Q: Which surface of the target does the binder cover?

A: The target is a stress-response A/B barrel domain-containing protein from Lachnospiraceae, and the 94-residue minibinder covers a loop and the start of the helix that follows it. Every structure and outcome here is computed by modelling, not measured.

Q: The target sequence is: MINHIVMWKLKDFAEGRTKDENIDLLINGYEELKKHIPQIKDAYIKKNIEPKDGNFDTILFTRFNNKEEMESYLNHPEHKKYSALCKKLREDRASVDFED

The starting binder, our first incumbent, is: MPEIERRLEQMTVRQLEVLLAVVTEMIEGKPDIEDVIRRARRAARRARRDGREAEAERYEAAAQVLEEMKKNPKGKKKFLLRVKEMVKRALAQR

Folding the sequences together gives this model.
């Protein structure tokens, strides 16, 4: 299994919205995105309950059978739209991929 | 303009960055100034309720400058560009 973890630190204001509004948008948007991408074997997106001193605001965990299915996900039109939105909203991104 | 300049001189880097983002999007025609003030004040209240004081202060500082900006009755885009340059100068002096 391939595990793909992403964390975002969001801008305080972007796309006419405040940070909390954009966090809600990203969480709700991912829950909708999941319905269209069967390669996602498991996923959750969560808000940091205590984001202080440069900590990241959100975490996304995703899980795939193999690298080919992860590539399919990354190239899926719905993922590309979501990623483009994230680029407008984030000031920083960190990710880790690992196998188990 | 003197009040806006005075407020910018008192703001932190992070506070100026929020204001820069807001003014930049207003120049692009995206948000209405009244709507941004309302959202910023709501965000400040939510942040403070959740214990995020520094974030609340960033939104409050932006809202206070936006309230001063509302006093300009004409030339909104030209005025916004002037304010943006003032914010960029203030950031450069930090």
């Amino acid at each position: 299994m391939i595990n793909h973890i992403v964390m975002w630190k969001l801008k305080d204001f972007a796309e006419g919205r405040t940070k909390d509004e954009n966090i809600d948008l990203l969480i709700n948007g991912y829950e909708e995105l999941k319905k269209h991408i069967p390669q996602i074997k498991d996923a959750y997106i969560k808000k940091n309950i205590e984001p202080k001193d440069g900590n990241f605001d959100t975490i996304l965990f995703t899980r795939f059978n193999n690298k080919e299915e992860m590539e399919s996900y990354l190239n899926h039109p719905e993922h590309k739209k979501y990623s483009a939105l994230c680029k407008k909203l984030r000031e920083d991104r960190a990710s880790v991929d690992f196998e188990d | 303009m003197p009040e806006i300049e005075r407020r910018l001189e008192q703001m932190t880097v992070r506070q100026l960055e929020v204001l820069l983002a807001v003014v930049t999007e207003m120049i692009e025609g995206k948000p209405d100034i009244e709507d941004v003030i309302r959202r910023a004040r709501r965000a400040a209240r939510r942040a403070r309720r959740d214990g995020r004081e520094a974030e609340a202060e960033r939104y409050e500082a932006a809202a206070q400058v936006l309230e001063e900006m509302k006093k300009n009755p004409k030339g909104k885009k030209k005025f916004l560009l002037r304010v943006k340059e003032m914010v960029k100068r203030a950031l450069a002096q930090r």

The first round changes binder arginine 58 to histidine and tyrosine 59 to phenylalanine. Arg58 forms a salt bridge with target Asp12, while Tyr59 hydrogen-bonds to the backbone of target Asp12 and Lys19. How does the variant compare?

A: It is predicted to bind far worse. It cannot be placed reliably, so the cause is uncertain, but histidine is mostly uncharged and phenylalanine lacks tyrosine's hydrogen-bonding hydroxyl.

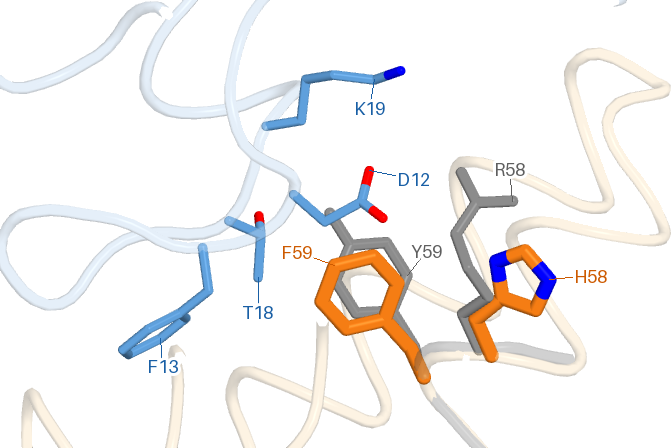
Arginine 58 to histidine and tyrosine 59 to phenylalanine, overlaid on the earlier pose near target Asp12 and Lys19, with old side chains gray, new ones orange and target residues blue. Each close-up shows one of several predicted models, with close polar atoms joined by dashes; the discussion ignores those that don't recur across predictions.

Q: Next come alanine 21 to leucine and glutamate 25 to asparagine. Ala21 grazes target Phe13; Glu25 lies along target Phe13 to Glu15 and hydrogen-bonds to the Glu15 and Gly16 backbone. What happens to affinity?

A: Predicted affinity decreases. Leu21 makes only glancing contact, and Asn25 loses target Glu15, perhaps because it is shorter.

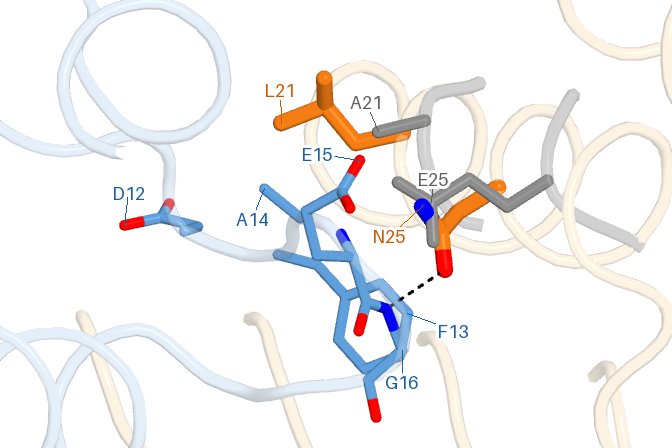
Alanine 21 to leucine and glutamate 25 to asparagine, beside target Asp12 through Gly16.

Q: What is the impact of leucine 8 to isoleucine with alanine 40 to valine? Leu8 makes no lasting target contact, and Ala40 brushes target Thr18.

A: Strongly negative, the prediction suggests. Val40 skims target Phe13 and Thr18, while binder Arg58 and Tyr59 lose their bonds to target Asp12. Beta-branched side chains may disturb the binder's helices.

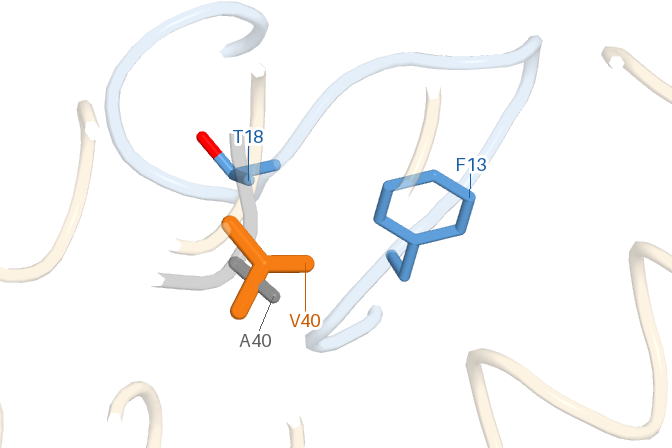
Alanine 40 to valine, near target Phe13 and Thr18.

Q: Take valine 18 to leucine and glutamate 53 to threonine. Val18 rests against target Asp12, and Glu53 is off the interface. How does binding strength respond?

A: Modelled binding strength increases, making this the incumbent. Leu18 still meets target Asp12, and Thr53 stays clear. Leucine may fit more snugly, but the contacts do not explain the gain.

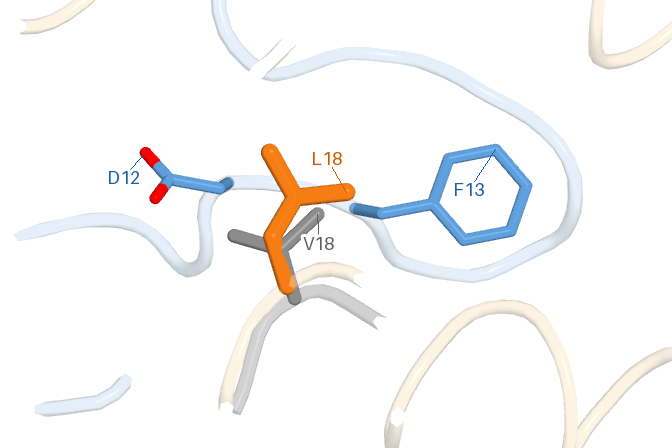
Valine 18 to leucine, beside target Asp12 and Phe13.

Q: How does valine 22 to aspartate with glutamate 25 to leucine compare? Val22 sits against target Phe13, and Glu25 holds the loop backbone.

A: It is expected to bind far worse, and no dependable arrangement emerges. A charge beside an aromatic face is probably costly, and leucine's side chain cannot hydrogen-bond.

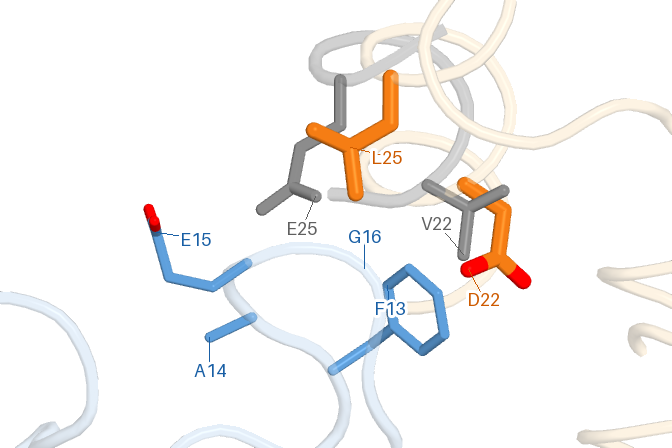
Valine 22 to aspartate and glutamate 25 to leucine, near target Phe13 through Gly16.

Q: Now valine 22 to isoleucine and proline 31 to valine. Val22 contacts target Phe13, which Pro31, in a binder loop, only grazes. What is the effect on affinity?

A: Computed affinity increases, and both mutations join the incumbent. Ile22, Val31 and now Leu18 all press against target Phe13. Together they probably make a fuller hydrophobic pocket for its ring.

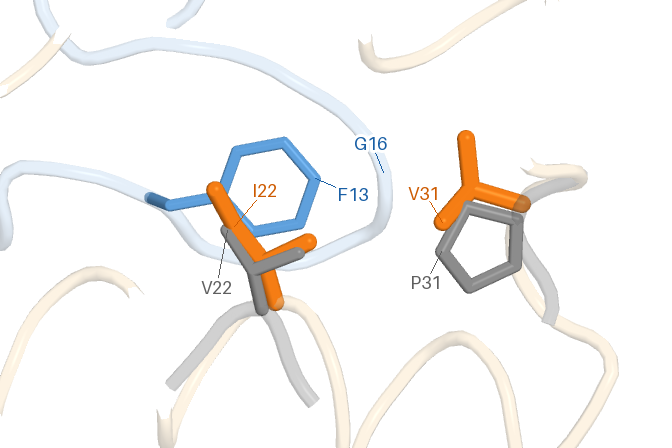
Valine 22 to isoleucine and proline 31 to valine, with target Phe13 and Gly16.

Q: Consider leucine 18 to tryptophan and arginine 39 to leucine. Leu18 touches target Asp12 and Phe13; Arg39 pairs with target Glu21 and hydrogen-bonds to the Gly16 backbone. What is the impact?

A: Sharply negative, by prediction. Trp18 adds a hydrogen bond to the target's Asp12 backbone, but Val31 leaves Phe13. Leu39 meets target Thr18 and gives up arginine's polar bonds. Crowding, lost charge pairing or both could be responsible.

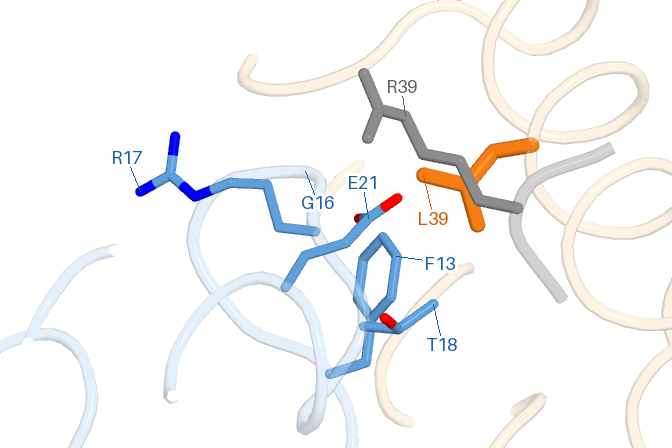
Arginine 39 to leucine, near target Gly16, Thr18 and Glu21.

Q: What do alanine 21 to aspartate and alanine 40 to valine do to binding strength? These alanines lightly touch target Phe13 and Thr18, respectively.

A: Predicted strength is essentially unaffected, so the incumbent stays. The new contacts remain faint, though binder Arg14 loses its salt bridge to target Asp12. Val40 appears tolerable here, which casts some suspicion on Ile8 in the third round.

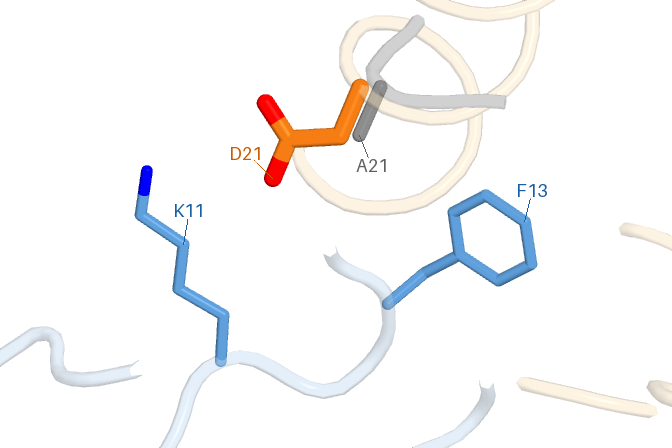
Alanine 21 to aspartate, near target Lys11 and Phe13.

Q: The next round brings arginine 14 to lysine and glycine 75 to valine. Arg14 forms salt bridges with target Asp12 and Glu91, while Gly75 is off the interface. How does it compare?

A: It is predicted to bind comparably and is not kept. Lys14 merely brushes target Glu91, and Val75 makes no contact. Arg14's salt bridges therefore seem to contribute little.

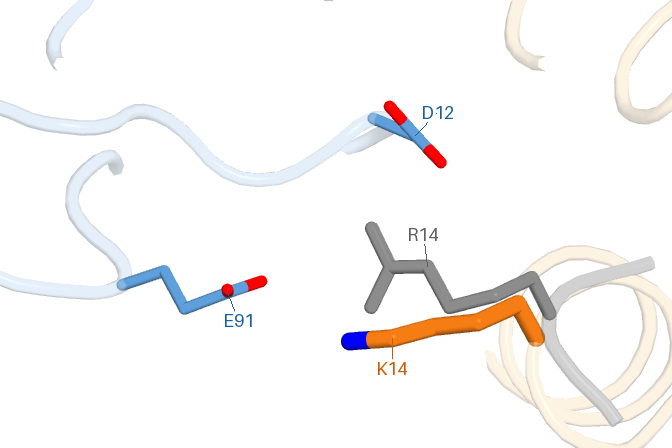
Arginine 14 to lysine, beside target Asp12 and Glu91.

Q: And lysine 30 to threonine with arginine 58 to glutamate? Lys30 pairs with target Glu15, and Arg58 with target Asp12. How does affinity change?

A: Modelled affinity decreases steeply. Neither new residue holds the target, and binder Arg46 loses its salt bridge to target Asp20. Removing positive charge and adding negative charge probably suits this acidic surface poorly.

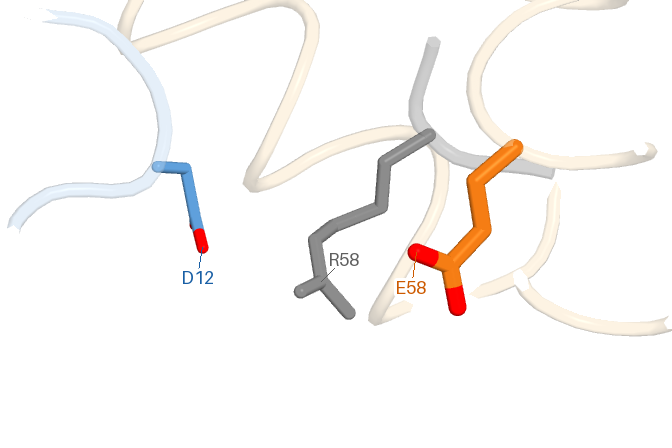
Arginine 58 to glutamate, near target Asp12.

Q: What is the impact of arginine 39 to valine with tyrosine 59 to glutamine? Arg39 holds target Gly16 and Glu21; Tyr59 lies against target Asp12 and Thr18 and bonds to nearby backbone.

A: Very negative, the model indicates. Both replacements only skim the target, and binder Leu18 slips off Phe13. Valine cannot make arginine's polar bonds, and glutamine, though polar, apparently lacks tyrosine's reach and flat ring.

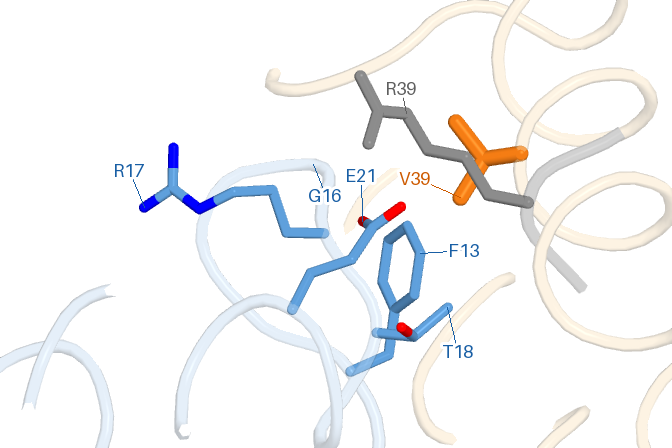
Arginine 39 to valine, near target Phe13, Gly16, Thr18 and Glu21.

Q: Take lysine 30 to histidine and arginine 52 to lysine. Lys30 pairs with target Glu15, while Arg52 pairs with target Asp20 and touches Pro51. What becomes of binding strength?

A: Computed strength decreases greatly. His30 loses the target, and Lys52 keeps Pro51 but not Asp20. Charge alone may not be enough at binder position 52, although the change at 30 could also account for the drop.

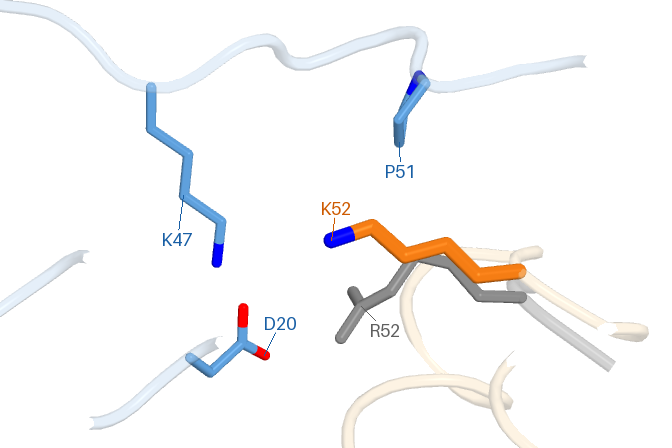
Arginine 52 to lysine, with target Asp20, Lys47 and Pro51.

Q: How does glutamate 25 to alanine with glutamate 55 to proline compare? Glu25 bonds to the target's loop backbone; Glu55 pairs with target Lys19, close to the like-charged Asp12 and Asp20.

A: It is predicted to bind far worse. Ala25 just grazes target Phe13, and Pro55 makes no steady contact. Besides the lost polar bonds, proline may distort the binder's fourth helix.

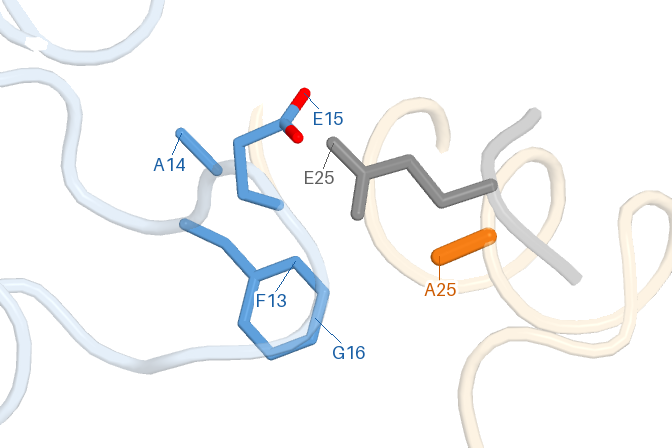
Glutamate 25 to alanine, beside target Phe13 through Gly16.

Q: Now arginine 39 to glutamate and arginine 58 to phenylalanine. These arginines pair with target Glu21 and Asp12, respectively. What is the effect on affinity?

A: Expected affinity falls sharply, and the binder's position becomes uncertain. Glu39 would plausibly repel target Glu21, and Phe58 offers Asp12 no countercharge.

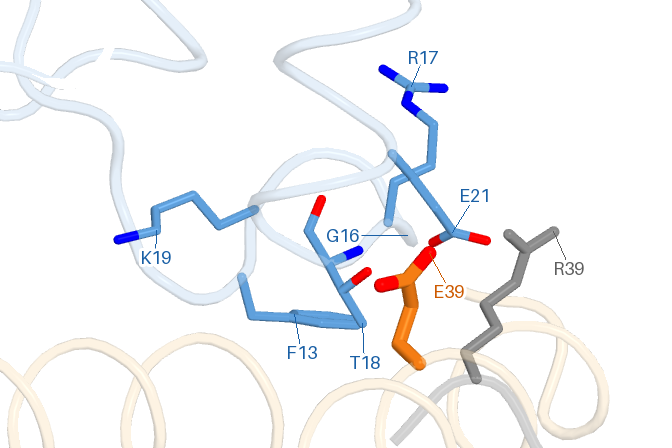
Arginine 39 to glutamate, overlaid on the earlier pose near target Gly16, Thr18 and Glu21.

Q: What is the impact of isoleucine 22 to glycine with arginine 39 to leucine? Ile22 lines the pocket for target Phe13, and Arg39 holds target Gly16 and Glu21.

A: Strongly negative in the prediction. The binder shifts: Gly22 touches nothing, Leu39 settles against target Phe13, Gly16 and Arg17, and Glu25 loses much of its grip. Glycine probably hollows out the pocket and loosens its helix, while leucine again cannot pair with target Glu21.

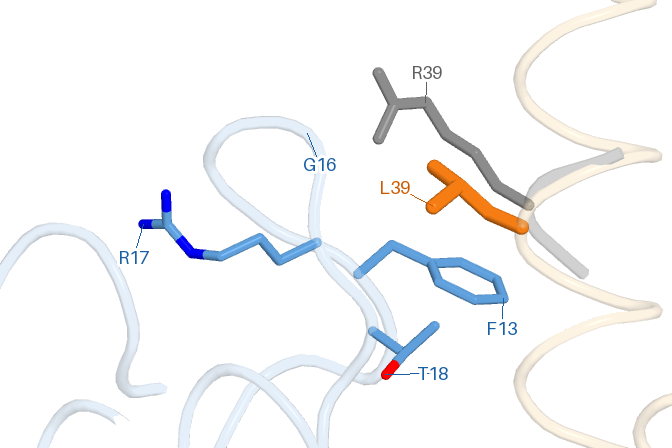
Arginine 39 to leucine, with the old binder overlaid on the new pose near target Phe13 through Thr18.

Q: What about leucine 18 to tryptophan with arginine 39 to asparagine? Leu18 meets target Asp12 and Phe13, and Arg39 reaches target Gly16 and Glu21. How does binding strength fare?

A: Predicted strength drops a long way, with no trustworthy placement. Asparagine is probably too short and lacks the charge to replace arginine. Tryptophan may be too bulky, but both its rounds also remove Arg39.

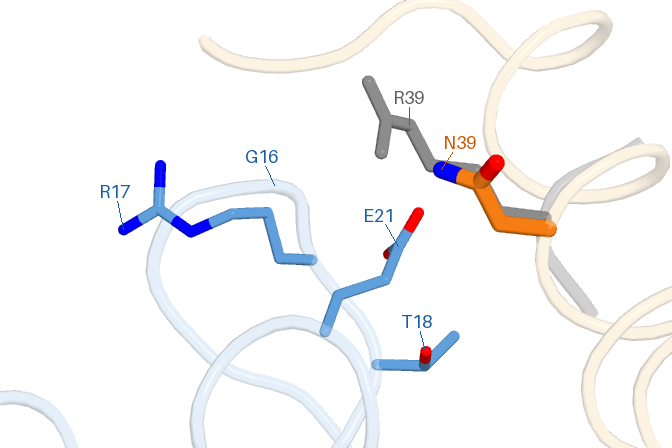
Arginine 39 to asparagine, overlaid on the earlier pose near target Gly16, Thr18 and Glu21.

Q: How does leucine 18 to methionine with alanine 21 to phenylalanine compare? Leu18 rests on target Asp12 and Phe13, and Ala21 grazes Phe13.

A: It is modelled to bind far worse. Met18 keeps target Asp12 but loses Phe13, and Phe21 leans on target Lys11 instead. The pocket around Phe13 is probably less complete.

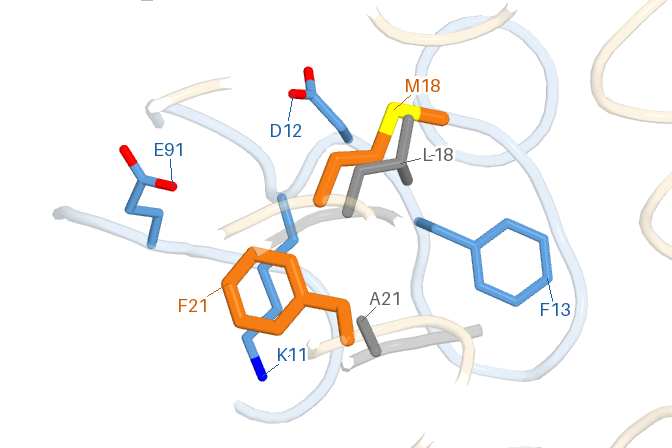
Leucine 18 to methionine and alanine 21 to phenylalanine, with target Lys11, Asp12, Phe13 and Glu91.

Q: Which design comes out best overall?

A: The incumbent from the sixth round, which carries valine 18 to leucine, valine 22 to isoleucine, proline 31 to valine and glutamate 53 to threonine. It is predicted to bind far better than the start, with a confidently modelled interface.

Its sequence is: MPEIERRLEQMTVRQLELLLAIVTEMIEGKVDIEDVIRRARRAARRARRDGRTAEAERYEAAAQVLEEMKKNPKGKKKFLLRVKEMVKRALAQR

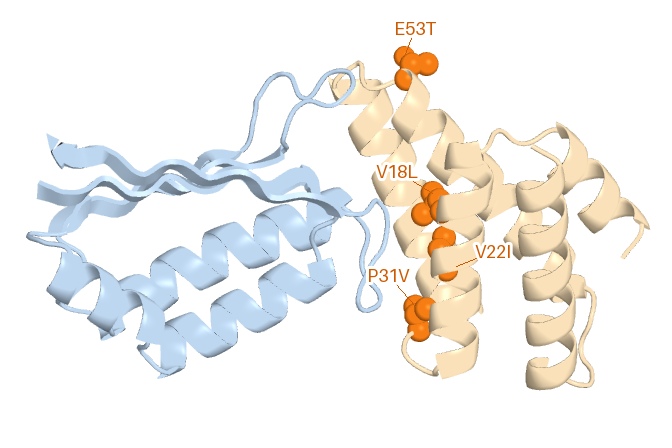
The whole final complex, with the target pale blue, the binder pale orange and side chains that differ from the start as orange spheres.

Q: What does this target want from a binder?

A: The predictions favor a snug hydrophobic pocket around target Phe13, built from medium-sized aliphatic side chains: binder Leu18, Ile22, Val31 and Val36. Around it they favor positive side chains facing the target's acids: Lys30 for Glu15, Arg39 for Glu21, Arg46 and Arg52 for Asp20, and Arg58 for Asp12. They also favor keeping binder Glu25 and Tyr59, which hydrogen-bond to the target's backbone. Binder positions 14 and 75 look more forgiving.

Mutations always come in pairs here, so individual credit is inferred. With that caution, the predictions argue against aspartate or glycine at binder position 22, large hydrophobic residues at 21, tryptophan at 18, proline at 55, and removing or reversing the positive charges at 30, 39 and 58.